The target was a glyoxalase-related protein domain-containing protein from Enterobacterales.

Target sequence, possibly a single domain: MSHTENNDNLLCTRIEALKLTAVQDSIKQVITGFVVEGQLDITQLKLHAHLLRKKLQAEGTTLKTTHAQELVACKHGFRNWQAAIVGLKP

Starting nanobody (VHH), numbered sequentially along the chain: QLQLVESGGGLVQAGGSMRLSCAASGSISNYIHGWHRQAPGKQRELVAAIDEEGTIYDDSVKGRFTISRDNTKNTVYLQMNSLKVEDTAVYYCARHSDENGGKIYWGQGTQVTVSS

A model of the two together, with the target as the first chain:
Amino acid sequence: MSHTENNDNLLCTRIEALKLTAVQDSIKQVITGFVVEGQLDITQLKLHAHLLRKKLQAEGTTLKTTHAQELVACKHGFRNWQAAIVGLKP
Amino acid sequence: QLQLVESGGGLVQAGGSMRLSCAASGSISNYIHGWHRQAPGKQRELVAAIDEEGTIYDDSVKGRFTISRDNTKNTVYLQMNSLKVEDTAVYYCARHSDENGGKIYWGQGTQVTVSS
């Protein structure tokens, strides 16, 4: 199983846990398009979480910052935002 | 066609200040703009970003750098205070588009050199 498939499963599981399944397709479409420049770091994930929130707000869905951060972390294979913070420390 | 032109770089002593400017060829409203930097031998990293809703900073510059913008001049700024030798890098202005899956549009870069 590719690591991309494992990340997609983690993301879908987190979407369900956050009770966001009604917007799952939109979340997946937006989040898979984000570009990482250079080495992935927490600052880029903060930017991606912000971009996700903006896109969903424009589509009529308010997403908490903490939930957006959880989703971008899961997209990159981290179990949660705290794991991403620890795993991406320089 | 979007053009982003950085200016304001140069040589500065550690502890000093410098302001970078990024002139865009069109409106900056409703877009996310950022400053990235690339130090010698390192990959490019996001330093700060701004849009109409707020700002994001890398922890290494928080409290020392301030990103801002002037929509009437289509210009994004990076005020850099308390500069350190490790801030030495080429600084790039960028626009982050949410229309094409987060495509990034780059300026040509401006060199900042911080001497001890």

No experiment stood behind these structures or binding outcomes; all were computed predictions.

Candidate 1 changed the binder's Asp51, in CDR2, to Phe. After this mutation, the binder was predicted to bind far more loosely than the starting design. Asp51 had hydrogen-bonded to and rested against the target's His50, and had formed a salt bridge with its Lys54. The variant could not be placed reliably, plausibly because a bulky, uncharged ring could supply neither polar interaction. The starting design remained the incumbent.

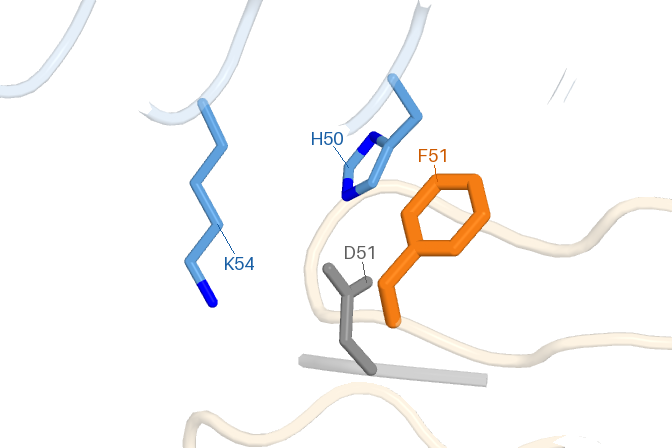
Asp51 to Phe beside target His50 and Lys54, with the old side chain gray, the new one orange and target residues blue. The close-ups each come from a single predicted structure, whose polar contacts are dashed; the text goes by what most predictions agree on, which may be fewer bonds.

Candidate 2, Ile32 to Leu in CDR1, seemed to enhance predicted affinity. Ile32 had lain against Leu47, His50, Leu51 and Lys54 on a target helix. Leu32 kept the first three and lost Lys54, while the binder's Ile104 gained contact with target Val35. Moving the side chain's branch point may have let the nanobody settle better on this largely nonpolar patch. Leu32 was carried forward in the new incumbent.

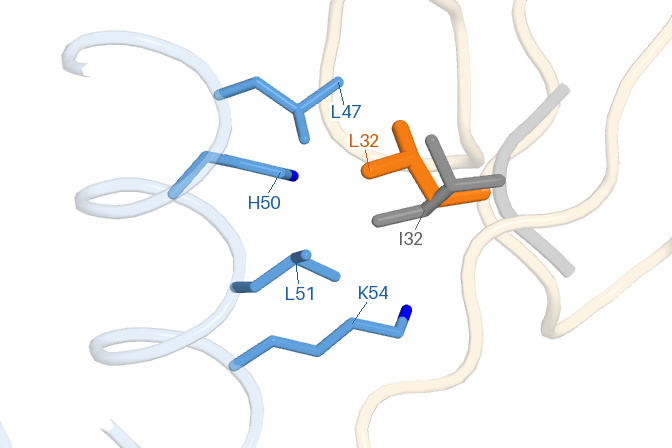
Ile32 to Leu, with target Leu47, His50, Leu51 and Lys54.

Candidate 3, Ile56 to Leu in CDR2, was computed to be worse than the incumbent. Ile56 had touched target Lys46, Leu47 and His50, whereas Leu56 reached only Lys46 and Leu47. The two side chains match in size and are both hydrophobic, so shape was the likely cause. The swap that had helped at position 32 did not transfer to this site.

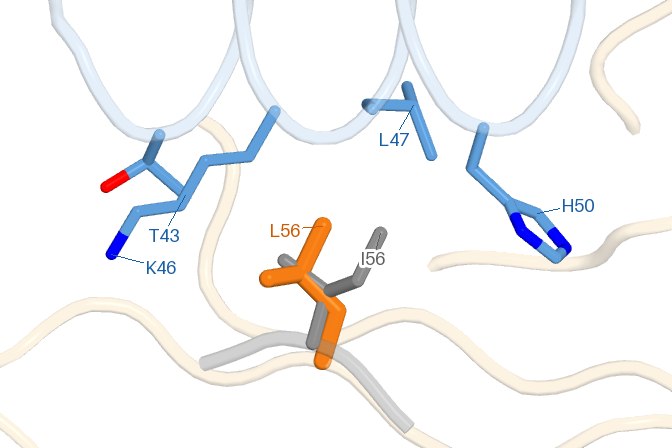
Ile56 to Leu, near target Thr43, Lys46, Leu47 and His50.

Candidate 4, Gly101 to Ile in CDR3: no appreciable change in predicted binding. A backbone-to-backbone hydrogen bond with target Phe34 gave way to packing against Val30, Gly33 and Phe34. Elsewhere, binder Arg44 gained a salt bridge to target Glu37, binder Asp98 gained a backbone hydrogen bond to target Lys55, and binder Ile104 lost target Val35. The gains and losses may have cancelled, and Gly101 stayed.

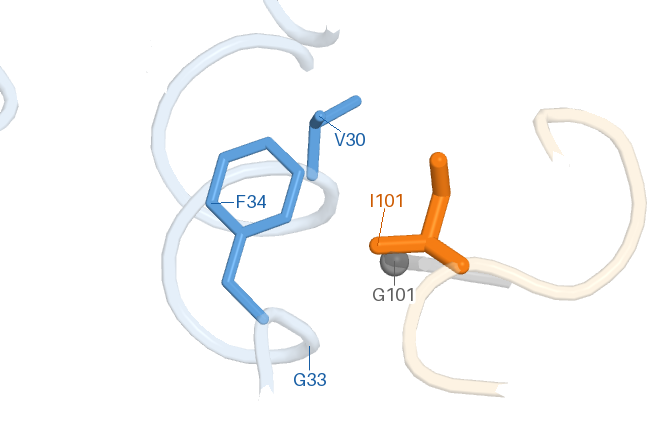
Gly101 to Ile, with target Val30, Gly33 and Phe34.

In candidate 5, following Ile56 to Asn, modelled affinity fell sharply relative to the incumbent. Isoleucine had nestled against target Lys46, Leu47 and His50, but the asparagine variant yielded no dependable binding geometry. A polar amide was probably a poor partner for a leucine and the hydrocarbon stem of a lysine. Ile56 was retained.

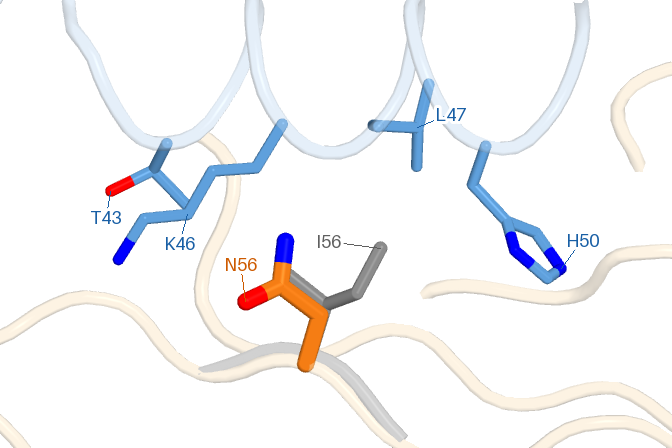
Ile56 to Asn, with the variant laid onto the earlier design's pose beside target Thr43, Lys46, Leu47 and His50.

Candidate 6 changed Ser97 to Asp in CDR3, after which the binder was expected to bind more loosely. Serine had only grazed target Leu51, and aspartate made no consistent contact with the target. Binder Arg44 gained a salt bridge with target Glu37, so the contacts did not explain the decline. The mutation was dropped.

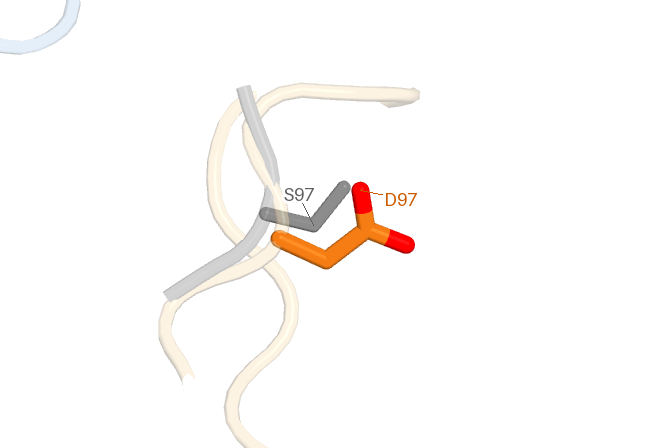
Ser97 to Asp, with no target residue close enough to be drawn.

Candidate 7, His96 to Phe in CDR3, appeared to diminish computed affinity. His96 had leaned on both Leu47 and Leu51 of the target, while Phe96 met only Leu47. Greater hydrophobicity did not help even beside these leucines, which suggested that the size or polarity of the histidine ring mattered to the fit. The incumbent stood.

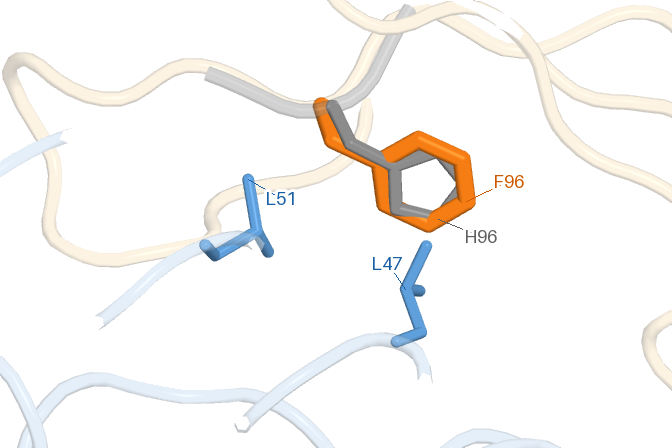
His96 to Phe, alongside target Leu47 and Leu51.

Candidate 8, His96 to Leu, was predicted to be far worse than the incumbent. In place of histidine's packing against target Leu47 and Leu51, leucine merely brushed Leu47. The framework also lost contacts, binder Gln43 with target Gly38 and binder Leu46 with target Gln44. Since phenylalanine had cost less, a flat ring here may have helped seat the wider interface. His96 was kept.

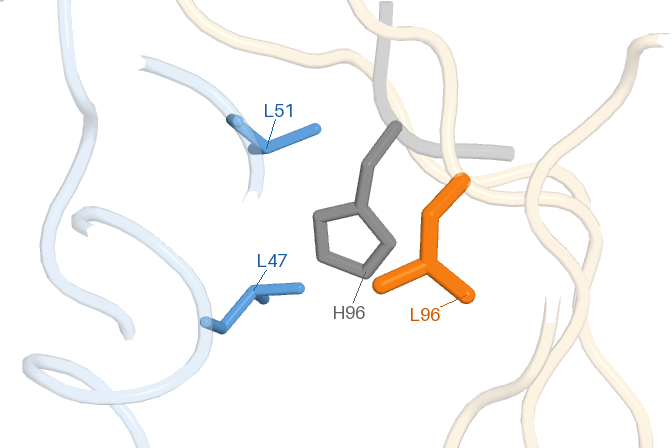
His96 to Leu, alongside target Leu47 and Leu51.

Candidate 9, Gly101 to Ala: about the same modelled binding. Glycine's backbone hydrogen bond to target Phe34 disappeared, and alanine made only a glancing contact with target Gly33. With so little gained in exchange, that bond seemed to have contributed little. The incumbent was unchanged.

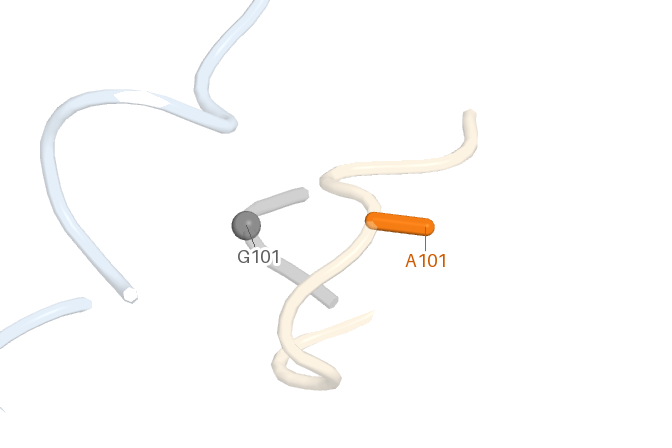
Gly101 to Ala, with the old binder laid onto the new pose and no target residue near enough to be drawn.

In candidate 10, following Asp51 to Arg, predicted affinity dropped steeply against the incumbent. Aspartate had engaged target His50 and Lys54, whereas the arginine variant had no trustworthy pose. Reversing the charge would have put a long, positive side chain near Lys54, probably replacing attraction with repulsion and crowding. Asp51 stayed.

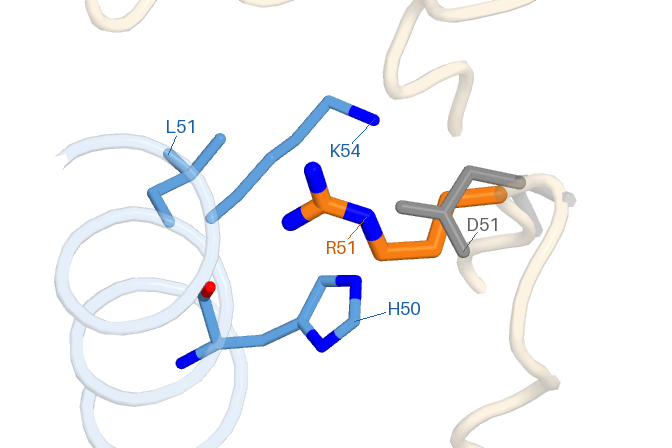
Asp51 to Arg, with the variant laid onto the earlier design's pose beside target His50, Leu51 and Lys54.

Candidate 11 changed Asp98 to Val in CDR3, after which the binder was predicted to bind tighter. Aspartate had only skimmed target Leu51, Lys54 and Lys55. Valine packed against Phe34, Leu51 and Lys55, suggesting that this spot suited a nonpolar group despite the nearby lysines. A close approach between like charges, binder Glu45 and target Asp41, also disappeared and may have added to the benefit. Val98 joined Leu32 in the new incumbent.

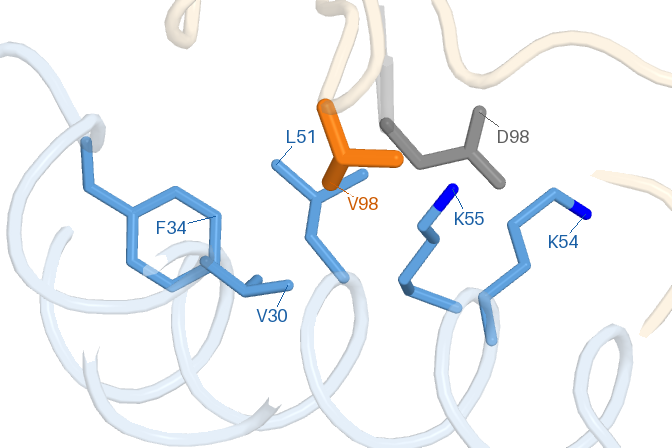
Asp98 to Val, among target Val30, Phe34, Leu51, Lys54 and Lys55.

Candidate 12, Gly101 to Val, seemed to leave computed affinity intact. In this incumbent, glycine had scarcely reached target Gly33, while valine lay against Val30, Phe34 and Lys55. Target Glu37 gained a hydrogen bond from binder His36, plus packing and a salt bridge from binder Arg44. However, binder Val98 lost target Phe34 and Leu51, and binder Leu46 lost target Gln44. The two valines may have competed for one patch, and the mutation was not kept.

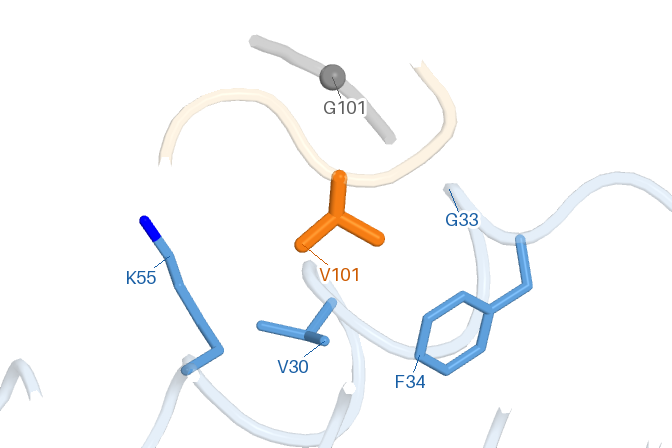
Gly101 to Val, with the old binder laid onto the new pose beside target Val30, Gly33, Phe34 and Lys55.

Candidate 13, Asp51 to Asn, was modelled as far worse than the incumbent. No reliable complex emerged to compare with aspartate's hold on target His50 and Lys54. Asparagine has nearly the same size and can still form hydrogen bonds, but it is neutral. This pointed to the negative charge, and the salt bridge to Lys54, as what Phe, Arg and Asn had all failed to replace. Asp51 was retained.

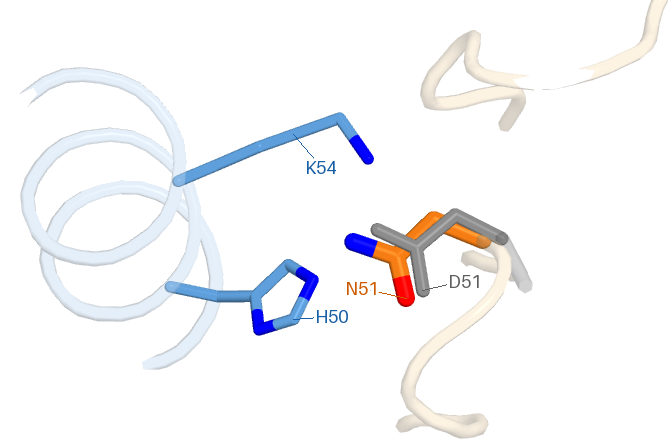
Asp51 to Asn, with the variant laid onto the earlier design's pose beside target His50 and Lys54.

Candidate 14, Ile56 to Glu: a much worse binder by prediction. The incumbent's isoleucine had sat against target Lys46 and Leu47, and the variant could not be positioned with confidence. Although glutamate could in principle pair with Lys46, the cost of burying a charge beside Leu47 probably outweighed any attraction. The incumbent stood.

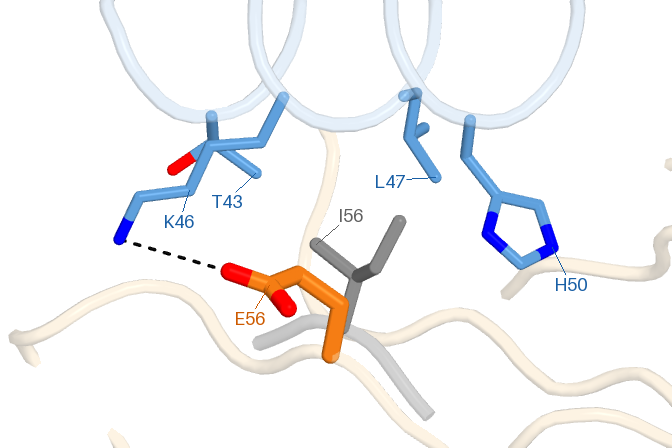
Ile56 to Glu, near target Thr43, Lys46, Leu47 and His50.

In candidate 15, following Ile56 to Val, expected affinity decreased greatly relative to the incumbent. Valine, one carbon smaller, kept target Lys46 but no longer reached Leu47. Binder Glu53 also lost its salt bridge to target Arg53, and binder Val98 lost target Phe34. Together with the leucine result, this suggested that the site needed both the reach and the branching of isoleucine, which was kept.

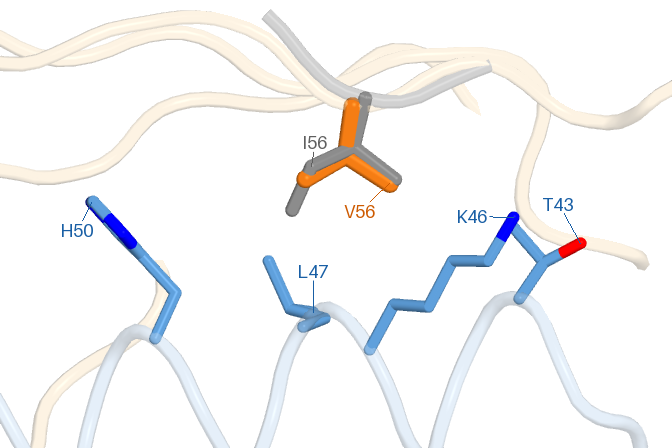
Ile56 to Val, near target Thr43, Lys46, Leu47 and His50.

Candidate 16 changed Tyr31 to Lys in CDR1, after which the binder was predicted to bind much as before. Neither side chain made lasting contact with the target. Binder Glu52 lost its salt bridge to target Lys54 at no evident cost, hinting that it mattered less than the one from Asp51. Tyr31 stayed.

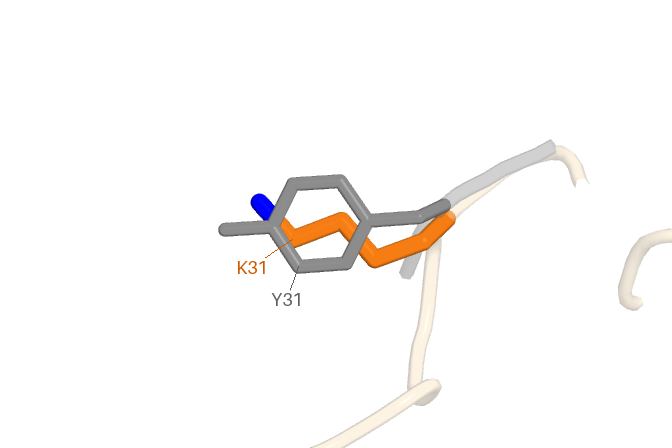
Tyr31 to Lys, with no target residue close enough to be drawn.

The best design overall was candidate 11, which carried Ile32 to Leu and Asp98 to Val. It was predicted to bind far better than the starting design, and its interface was modelled with confidence.

Final sequence: QLQLVESGGGLVQAGGSMRLSCAASGSISNYLHGWHRQAPGKQRELVAAIDEEGTIYDDSVKGRFTISRDNTKNTVYLQMNSLKVEDTAVYYCARHSVENGGKIYWGQGTQVTVSS

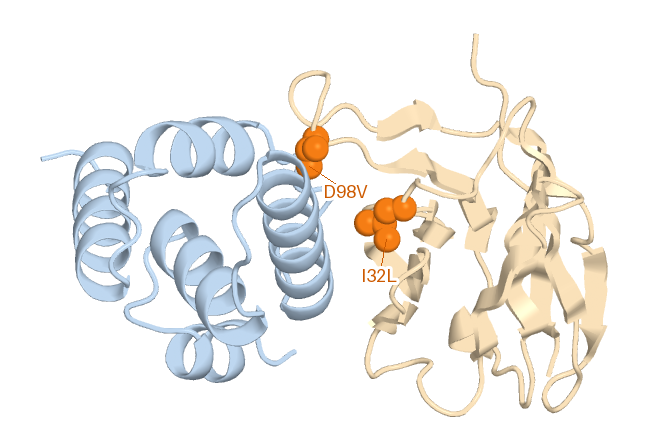
The final complex, with the target pale blue, the binder pale orange and the side chains that differ from the start as orange spheres.

The predictions favored a binder that covered the target's helical face around Leu47, His50 and Leu51 with closely fitting side chains: Leu at 32, Ile at 56 and His at 96. They also favored nonpolar Val over Asp at 98, spanning target Phe34, Leu51 and Lys55. Acidic binder residues met the neighboring positive charges. Asp51, paired with target His50 and Lys54, tolerated none of the replacements tried, while Glu52, Glu53 and Glu99 bridged to target Lys54, Arg53 and Lys55, respectively.

Other modelled contacts were never tested by mutation. Binder Leu46 covered target Thr43, Gln44 and Leu47, and binder Asp58 hydrogen-bonded to Thr43 despite lying near target Asp41. Binder Gln43, Ile104 and Trp106 lined the target loop at Val35, Glu37 and Gly38.

The predictions disfavored removing or reversing the charge at binder position 51, making 56 shorter, differently branched or polar, replacing His96 with Phe or Leu, and placing Asp at 97. Positions 31 and 101 accepted the mutations tried without benefit, and the added packing at 101 came with losses elsewhere. What the predictions favored overall was well-matched nonpolar shape along the helix, with a negative charge held beside target Lys54.